# Reading the interface between an antibody Fv and PPT2

A helix-borne tryptophan is the landmark of this site on human lysosomal thioesterase PPT2, a surface that also takes in short strands and loops carrying glycine, proline and aspartate.

Target sequence: SYKPVIVVHGLFDSSYSFRHLLEYINETHPGTVVTVLDLFDGRESLRPLWEQVQGFREAVVPIMAKAPQGVHLICYSQGGLVCRALLSVMDDHNVDSFISLSSPQMGQYGDTDYLKWLFPTSMRSNLYRICYSPWGQEFSICNYWHDPHHDDLYLNASSFLALINGERDHPNATVWRKNFLRVGHLVLIGGPDDGVITPWQSSFFGFYDANETVLEMEEQLVYLRDSFGLKTLLARGAIVRCPMAGISHTAWHSNRTLYETCIEPWLS

Starting Fv: VH: QVQLVQSGAEVKKPGSSVKVSCKASGGTFRNYAISWVRQAPGQGLEYLGYIIPEYGTANYNEKFKGRVTITADKSTSTAYMELSSLRSEDTAVYYCARGSKWFDSTPYYMDVWGQGTMVTVSS VL: DVVMTQSPLSLPVTLGQPASISCRSSQSLVHSDGNTYLYWFQQRPGQSPRRLIYKVSNRDSGVPDRFSGSGSGTDFTLKISRVEAEDVGVYYCMQGTYWPPTFGQGTKLEIK

The predicted pose of the binder on its target:
């Protein structure tokens, strides 16, 4: 039988969005128990990411307890950051495949309709003024805002991303790394036609330098210092990269070719 | 200096398939996007799809989805494009082209082109 | 699909005179990363296409400085300051901002 699958949705999203993904899993892995977590839906997805991590942790504990052989995580967009934090804070998780579906793993630096709706007069060049304030950090999207031109403010003010990346010293860093390294496989999915994640390479732990040149995962300080285990995972052969062009941000969980190529092989 | 060398011209009957090869020499291959573009006689250029050989990931123009398959063999630095259920309107020169590294930009740069492979579909 | 419209489709030019080719897209080509992925290709008779210009205005290595690209948003132009005999061929614009990449119809440049 197949390991249970837990699905974590993204910003302004809900469990309903994953109906096509559920169909694909049922076709290729019949009998698989799939749970799409119905927490922090819609506007609730703007709540601080640490609150979301706590709530999702409470929901996954009984699922993992019923499956001692392990579970898989499929985590979409903002949900991929929630899942990575989950894997860091849970010393007893039994996740085999962590499938990160177009998630801003190294942060976001792009003007989006979501940001215009939330902060109507802002642009990416000035959003650091809002996001790197205590008030701004109460919104999930600011928890992973990463302005490459104000790195000192990011490192000081980020309540979430700088911590889970080990970019700012904190007492739990060693434990979080140990916990995250318990994962069997890290499957990174994304592509250049996403249209929302900026840079799209954030889904592969790439990000801008100060000149807005994208540096890949292996060039990032967090990788080189192995701050939360990326270098160790890569050396172990546990990181799978699955880039695919031609898929927009809302289509990652409803594209059959993407599922068959990048997701299906990891749902043992 | 990288060069892309394609297989020779082919004459095919309607309903059959053709598989065109594209071998890279004098440069790197596997972590670049390899694109396929065609040109019917006297006509413009039409994008078919691409592959990133390192990861085996490919995608296709919807117009050709279901008929085109793009693959690669990293050990021989060769990409392949197979087009099935051939029709007379598929008569064209088929080009491979090397894009950028998959990570640096979009795969659509196409800075190095093969010499082209004429595929003629006739009965 | 993004439609790329070139003008003119046929361009007879006297040697030594300037030439200008227009390319218009059905929507803005500004990518979410701020770049504009608009390209120009030259195809000489009997040859494979050759890239001349990438990202609107950047000349490829070995492309003469008489070629220049400009434009923004939806309107783009390739200019040849002084046409030479070797410039004969078909010129294509292409957008790479949106999947799938799409080409203009081509502009046939001829010496007259």
């Amino acid at each position: 039988s197949y390991k249970p699958v837990i699905v974590v949705h993204g910003l302004f999203d809900s469990s309903y969005s994953f109906r096509h993904l559920l169909e694909y899993i049922n076709e290729t892995h019949p009998g698989t128990v799939v749970t799409v977590l119905d927490l922090f839906d819609g506007r609730e997805s703007l709540r601080p990411l640490w609150e979301q991590v706590q709530g999702f942790r409470e929901a996954v504990v009984p699922i993992m307890a019923k499956a001692p052989q392990g579970v898989h995580l499929i985590c979409y967009s903002q949900g991929g950051l929630v899942c990575r934090a989950l894997l860091s804070v849970m010393d007893d998780h039994n996740v085999d495949s962590f499938i990160s579906l177009s998630s801003p793993q190294m942060g976001q630096y792009g003007d989006t309709d979501y940001l215009k709706w939330l902060f109507p007069t802002s642009m990416r060049s000035n959003l650091y003024r809002i996001c790197y304030s205590p008030w701004g950090q109460e919104f999930s999207i600011c928890n992973y805002w990463h302005d490459p031109h104000h790195d000192d403010l990011y490192l000081n003010a980020s309540s979430f991303l700088a911590l889970i990346n080990g970019e700012r010293d904190h007492p739990n860093a060693t434990v979080w790394r140990k916990n995250f390294l318990r994962v069997g496989h890290l499957v990174l999915i994304g592509g250049p036609d996403d249209g929302v994640i900026t840079p799209w390479q954030s889904s592969f732990f790439g990000f801008y330098d100060a000149n807005e040149t994208v540096l890949e995962m292996e060039e990032q300080l967090v990788y080189l210092r192995d701050s939360f285990g990326l270098k160790t995972l890569l050396a172990r052969g546990a990181i799978v990269r699955c880039p695919m062009a031609g898929i927009s941000h809302t289509a990652w969980h409803s594209n059959r070719t993407l599922y068959e190529t990048c997701i299906e092989p990891w749902l043992s | 200096q990288v060069q892309l060398v394609q297989s020779g011209a082919e004459v095919k009957k309607p309903g059959s398939s053709v598989k065109v090869s594209c071998k890279a020499s004098g440069g790197t291959f596997r972590n670049y996007a390899i694109s396929w573009v065609r040109q019917a006689p006297g006509q413009g250029l039409e994008y078919l799809g691409y592959i990133i050989p390192e990861y085996g990931t490919a995608n296709y123009n919807e117009k050709f989805k279901g008929r085109v398959t793009i693959t690669a063999d990293k050990s021989t630095s060769t990409a392949y494009m197979e087009l099935s259920s051939l029709r007379s309107e598929d008569t064209a020169v088929y080009y491979c082209a090397r894009g950028s590294k998959w990570f640096d930009s979009t795969p659509y740069y196409m800075d190095v082109w093969g010499q082209g492979t004429m595929v003629t579909v006739s009965s | 699909d993004v439609v790329m419209t070139q003008s003119p489709l046929s361009l007879p030019v006297t040697l030594g005179q300037p030439a200008s080719i227009s390319c218009r897209s059905s929507q803005s080509l500004v990518h979410s990363d701020g770049n504009t992925y608009l390209y120009w290709f030259q195809q000489r008779p009997g040859q494979s296409p050759r890239r001349l210009i990438y990202k609107v205005s950047n000349r490829d290595s070995g492309v003469p400085d008489r070629f220049s690209g400009s434009g923004s948003g939806t309107d783009f132009t390739l200019k040849i300051s002084r046409v030479e005999a070797e410039d004969v061929g078909v010129y294509y614009c292409m957008q790479g901002t949106y999947w799938p990449p799409t080409f203009g119809q081509g502009t046939k440049l001829e010496i007259k």

All structures and outcomes here were computed, so each verdict comes from a prediction and none from an assay. Binder residues carry HC or LC for the heavy or light chain, and residues without a prefix belong to PPT2. Numbering runs sequentially along each chain and follows no antibody scheme.

In the starting model, CDR-H2 lay along target residues R241 to A245. HC W102 rested against W200, F204 and P243, while HC F103 covered Q201 and V214 to E216. HC Y108 and the light chain met the loop around D193. Each variant was made from and compared with the best design so far, called the reference.

## 1. HC D104->G

The first substitution was HC D104->G in CDR-H3, where the aspartate had only grazed Q201. It hurt predicted binding and was dropped.

The glycine made no lasting contact, and its neighbours rearranged: HC W102 traded W200 for R241, and HC F103 lost V214. Glycine may have loosened the loop that presents these two aromatic rings.

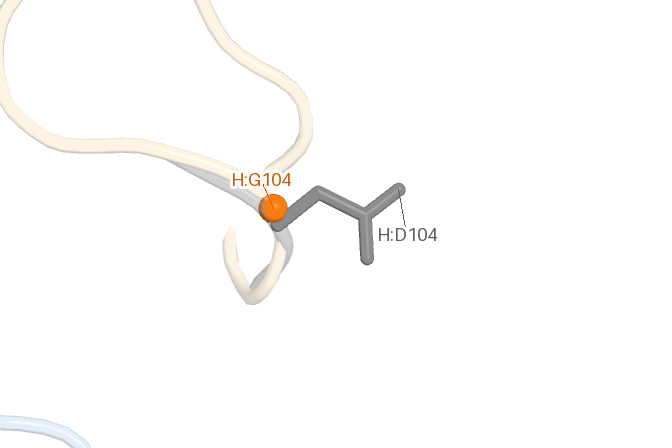
HC D104->G, with no target residue near enough to draw; close-ups show the old side chain in gray, the new one in orange and target residues in blue. The close-ups each come from a single predicted structure, whose polar contacts are dashed; the text goes by what most predictions agree on, which may be fewer bonds.

## 2. LC T97->K

LC T97->K replaced a CDR-L3 threonine at the fringe of D193. With lysine in place, predicted binding was probably weaker, and the reference stayed.

The lysine formed no salt bridge and remained marginal to D193. Among other shifts, LC H31 lost its hydrogen bond to P192. A positive charge near the aspartate was apparently not enough.

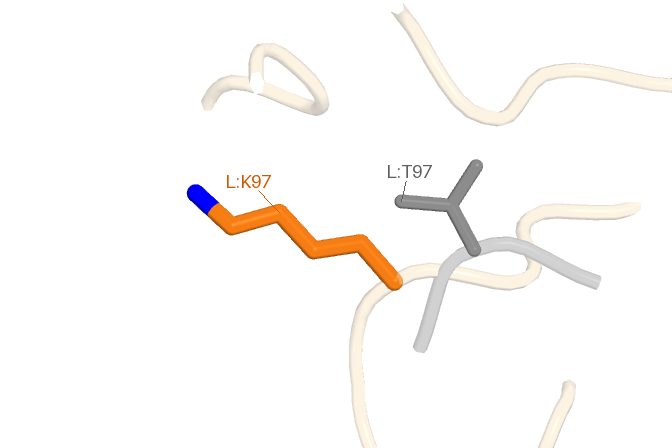
LC T97->K, with no target residue close enough to show.

## 3. HC R30->S and HC A33->T

Neither CDR-H1 residue had a stable contact with PPT2. After HC R30->S and HC A33->T, computed binding remained comparable, and the pair was not kept.

The new side chains did not engage the target either, presumably being too short to reach it.

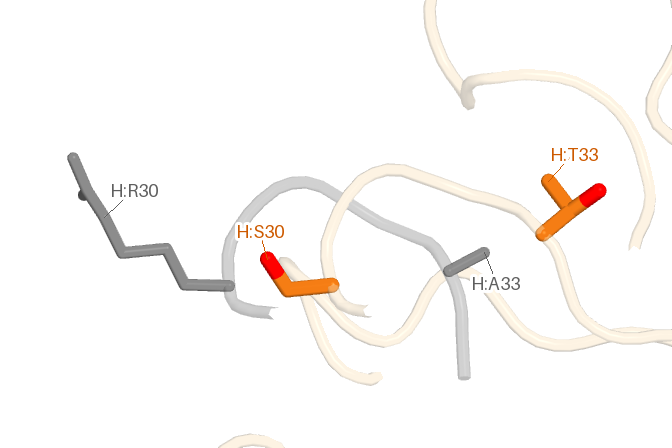
HC R30->S and HC A33->T, with no target residue in drawing range.

## 4. HC A33->Y and HC K101->R

HC A33->Y and HC K101->R changed two residues that stood clear of the target. This variant was predicted to bind more tightly and became the reference.

HC Y33 now lay against A245, and HC R101 formed a salt bridge with E216. The ring plausibly filled space that alanine and threonine could not, while arginine offered the carboxylate a broad hydrogen-bonding group. This comparison could not divide the credit between them.

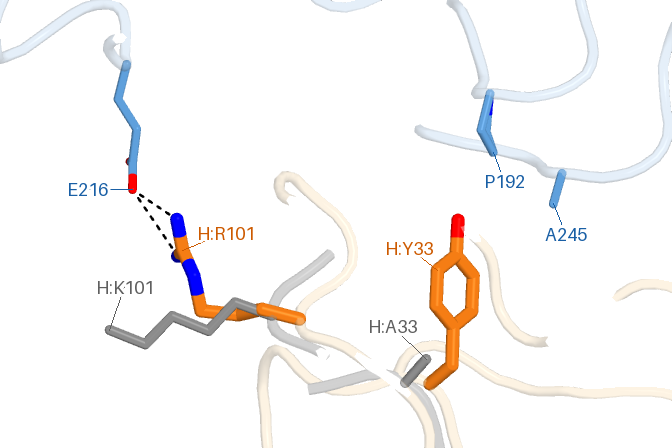
HC A33->Y and HC K101->R with target residues P192, E216 and A245.

## 5. HC R30->S, HC Y33->A and LC Y98->R

HC Y33->A removed the ring beside A245, while HC R30->S and LC Y98->R altered residues with no regular partner. Bearing all three, the Fv bound less strongly in the model, so the reference stood.

HC A33 no longer reached A245, and LC R98 merely brushed D193. Loss of the HC Y33 packing is a likely cause, though the light-chain change may have contributed.

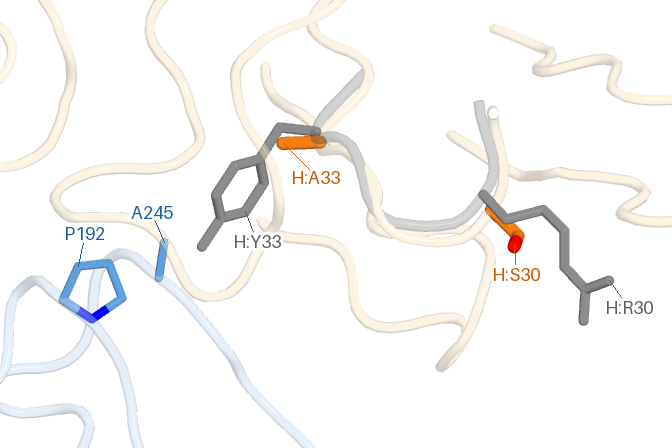
HC Y33->A and HC R30->S with target residues P192 and A245.

## 6. LC H31->R

Consider next LC H31->R in CDR-L1, where the histidine had hydrogen-bonded to the P192 backbone. It helped predicted binding and was carried forward.

Arginine kept that bond and added a salt bridge to D193. Alongside it, the backbones of LC S32 and LC D33 gained hydrogen bonds to D111 and R124, respectively. Unlike the basic residues tried at LC 97 and LC 98, this one seems to have been placed where it could pair with the aspartate.

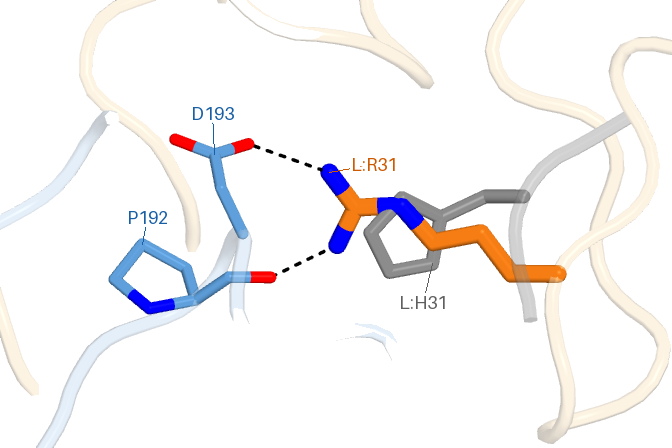
LC H31->R with target residues P192 and D193.

## 7. HC G27->Y and LC S32->Y

HC G27->Y replaced a glycine outside the interface. LC S32->Y replaced a serine that touched G110 and hydrogen-bonded to T198 and, backbone to backbone, to D111. With both tyrosines in place, predicted binding was far weaker, and the variant was discarded.

LC Y32 lay against D111, G195 and V196, while HC Y27 found no partner. The whole Fv shifted, pulling HC Y33 off A245 and HC I52 off P243 and breaking the hydrogen bond from HC Y50 to A245. That disrupted heavy-chain grip probably explains the drop, although this variant alone could not show which substitution caused it.

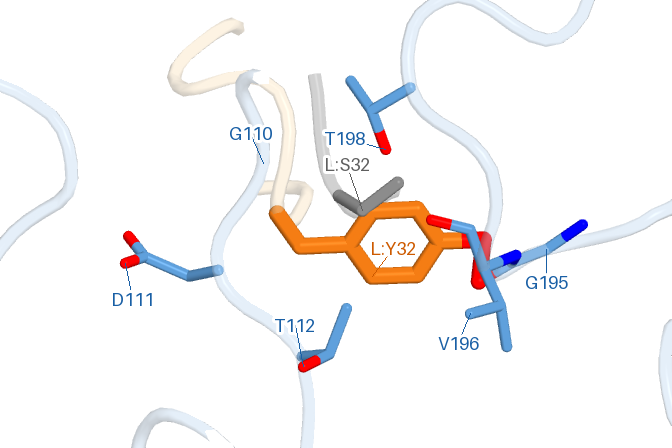
LC S32->Y with target residues G110, D111, T112, G195, V196 and T198.

## 8. HC F103->L and LC S32->L

HC F103->L shrank the side chain covering Q201, V214, L215 and E216, and LC S32->L removed the serine beside G110, D111 and T198. Modelled binding deteriorated, and neither was retained.

HC L103 held Q201 and E216 but missed V214 and L215, and the HC R101 salt bridge disappeared. LC L32 only skimmed D111 and G195. Both positions gave up contacts, so either could have been responsible.

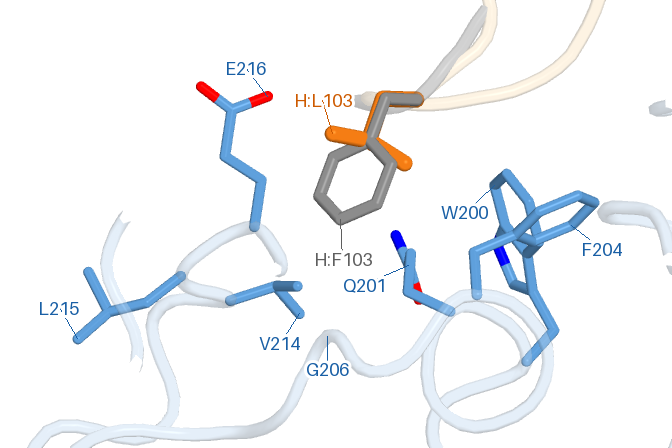
HC F103->L with target residues including Q201, V214, L215 and E216.

## 9. LC S32->Y

Here LC S32->Y came alone, again replacing the partner of G110, D111 and T198. The variant was predicted to bind about as tightly as the reference, which stayed.

The tyrosine settled on G195 and V196 and hydrogen-bonded to the I197 backbone, apparently an even exchange for the serine's contacts. The large loss in variant 7 therefore pointed to HC G27->Y, alone or in combination. Perhaps CDR-H1 needed that glycine to hold its shape.

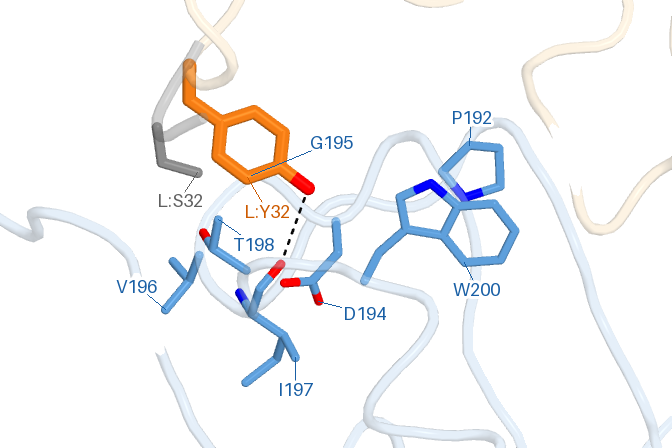
LC S32->Y with target residues including G195, V196, I197 and T198.

## 10. HC R30->S, HC R101->K and LC N35->D

Of the residues changed by HC R30->S, HC R101->K and LC N35->D, only HC R101 engaged the target, through E216. Bearing these substitutions, the Fv bound with essentially unchanged predicted strength, and the reference was kept.

None of the new residues made a stable contact. The salt bridge thus looked dispensable, suggesting that HC Y33 had mattered more in variant 4.

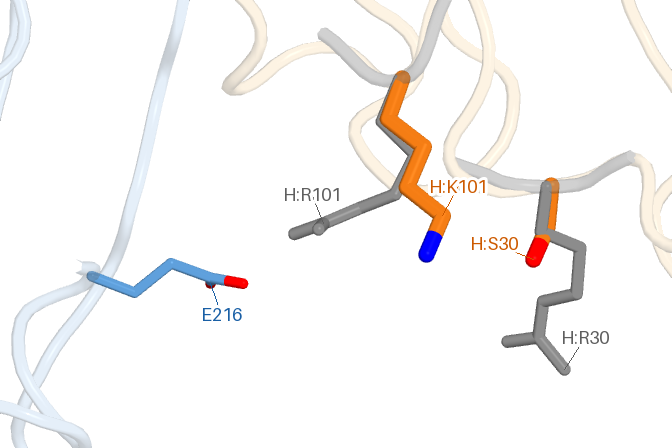
HC R101->K and HC R30->S with target residue E216.

## 11. HC R30->S, HC R101->K and HC D104->E

Now take HC R30->S, outside the interface, and HC R101->K, at the E216 bridge, together with HC D104->E at the edge of Q201. The set made little difference to predicted binding and was not adopted.

The bridge was again lost, and HC E104 grazed Q201 as the aspartate had. Tolerance of glutamate but not glycine fits a role for this position in shaping the loop.

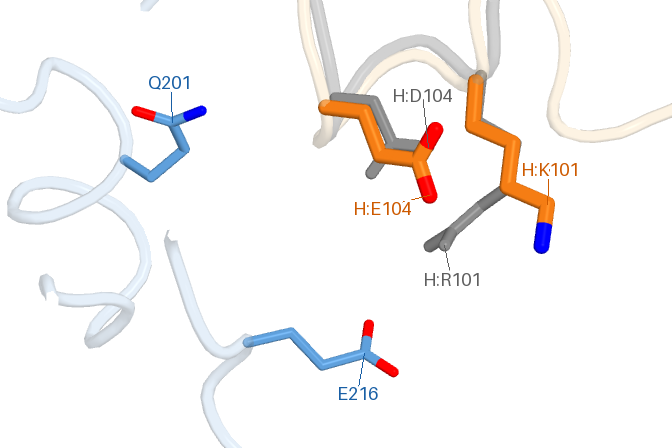
HC R101->K and HC D104->E with target residues Q201 and E216.

## 12. HC R30->S, HC Y50->I and LC S32->Y

HC Y50->I replaced a CDR-H2 tyrosine that lay on A245 and hydrogen-bonded to its backbone. It came with HC R30->S, at a noncontacting position, and LC S32->Y, beside G110, D111 and T198. With these in place, predicted binding was stronger, and all three entered the reference.

HC I50 still touched A245 without the hydrogen bond, LC Y32 covered G195 and V196, and HC S30 stayed free. HC N59 gained contact with M244, and HC S105 a hydrogen bond to W200. Since the other two substitutions had appeared in neutral variants, the smaller isoleucine may have let the heavy chain seat better, but it was never tested alone.

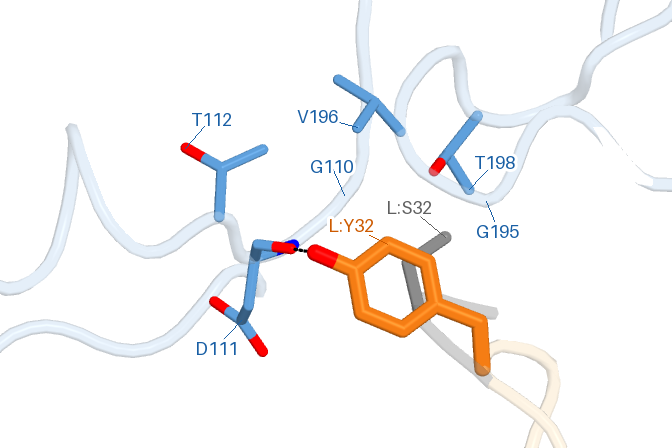
LC S32->Y with target residues G110, D111, T112, G195, V196 and T198.

## 13. HC T57->H and HC F103->K

HC T57->H changed a residue touching P243, M244 and T261, and HC F103->K removed the ring over Q201 and V214 to E216. Computed binding remained comparable, leaving the reference in place.

HC H57 kept the threonine's hydrogen bond to the P243 backbone and lay against C242, M244 and T261. HC K103 kept its backbone bond to Q201 and took over the E216 salt bridge from HC R101. That pairing, or the histidine, may have offset the lost aromatic packing.

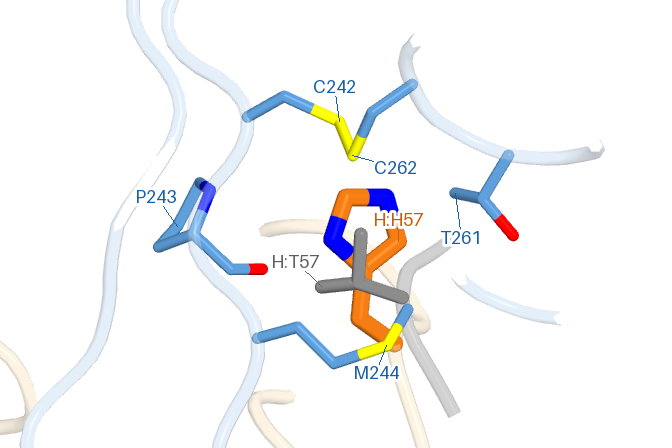
HC T57->H with target residues C242, P243, M244, T261 and C262.

## 14. HC I50->R, HC R101->K and LC Y32->S

HC I50->R altered a contact with A245, HC R101->K the bridge to E216, and LC Y32->S the cover over G195 and V196. This variant was predicted to bind less tightly and was set aside.

HC R50 touched A245 and paired with D193, HC K101 made no lasting contact, and LC S32 recovered its earlier bonds. However, HC Y33 lost A245, HC N59 lost M244 and HC S105 lost its bond to W200. As the other two exchanges had looked neutral before, the arginine is the main suspect, perhaps because it crowded its neighbours.

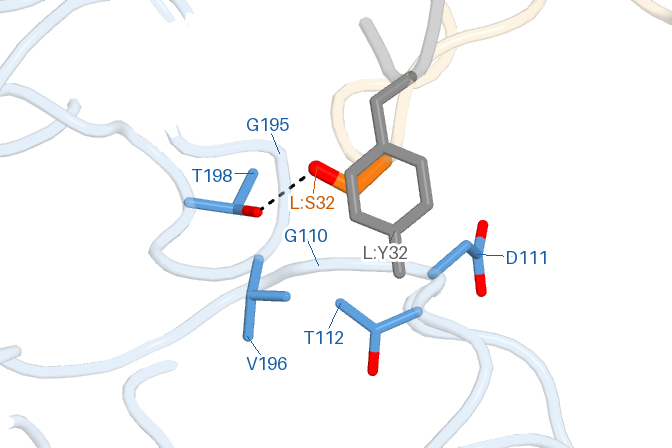
LC Y32->S with target residues G110, D111, T112, G195, V196 and T198.

## The resulting design and what PPT2 favors

Variant 12 was the best overall, with predicted binding far better than at the start and a confidently modelled interface. It carried HC R30->S, HC A33->Y, HC Y50->I, HC K101->R, LC H31->R and LC S32->Y.

Final Fv: VH: QVQLVQSGAEVKKPGSSVKVSCKASGGTFSNYYISWVRQAPGQGLEYLGIIIPEYGTANYNEKFKGRVTITADKSTSTAYMELSSLRSEDTAVYYCARGSRWFDSTPYYMDVWGQGTMVTVSS VL: DVVMTQSPLSLPVTLGQPASISCRSSQSLVRYDGNTYLYWFQQRPGQSPRRLIYKVSNRDSGVPDRFSGSGSGTDFTLKISRVEAEDVGVYYCMQGTYWPPTFGQGTKLEIK

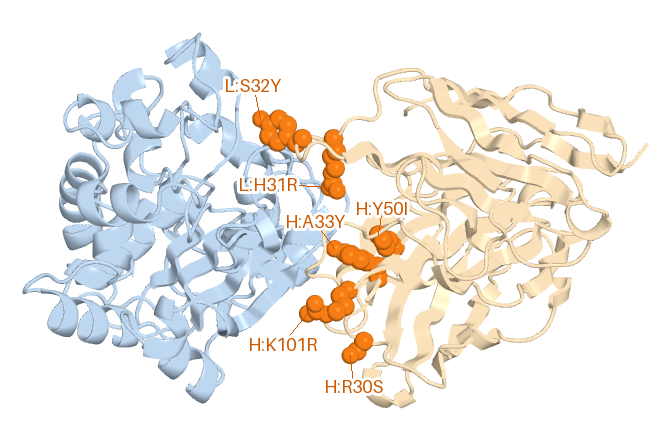
The final complex, with PPT2 in pale blue, the Fv in pale orange and side chains that differ from the start as orange spheres.

The predictions favor a binder that holds three patches. Along R241 to G246, they favor tyrosine at HC 33 and a compact hydrophobe at HC 50 against A245, supported by packing from HC I52 and HC Y55 and by hydrogen bonds from HC T57 and HC N59 to the target backbone. Around W200 and Q201, the best model used the aromatic rings of HC W102, which was never varied, and HC F103, although lysine at HC 103 was tolerated alongside HC H57. At P192 and D193, arginine at LC 31 gave the only predicted gain traced to a single substitution.

Serine and tyrosine both suited LC 32, and the salt bridge from HC 101 appeared optional. The predictions argue against glycine at HC 104 and, less directly, against tyrosine at HC 27, paired leucines at HC 103 and LC 32, and basic residues at HC 50, LC 97 or LC 98. Positive charge near D193 was favored only where it formed a salt bridge and left the heavy-chain packing intact.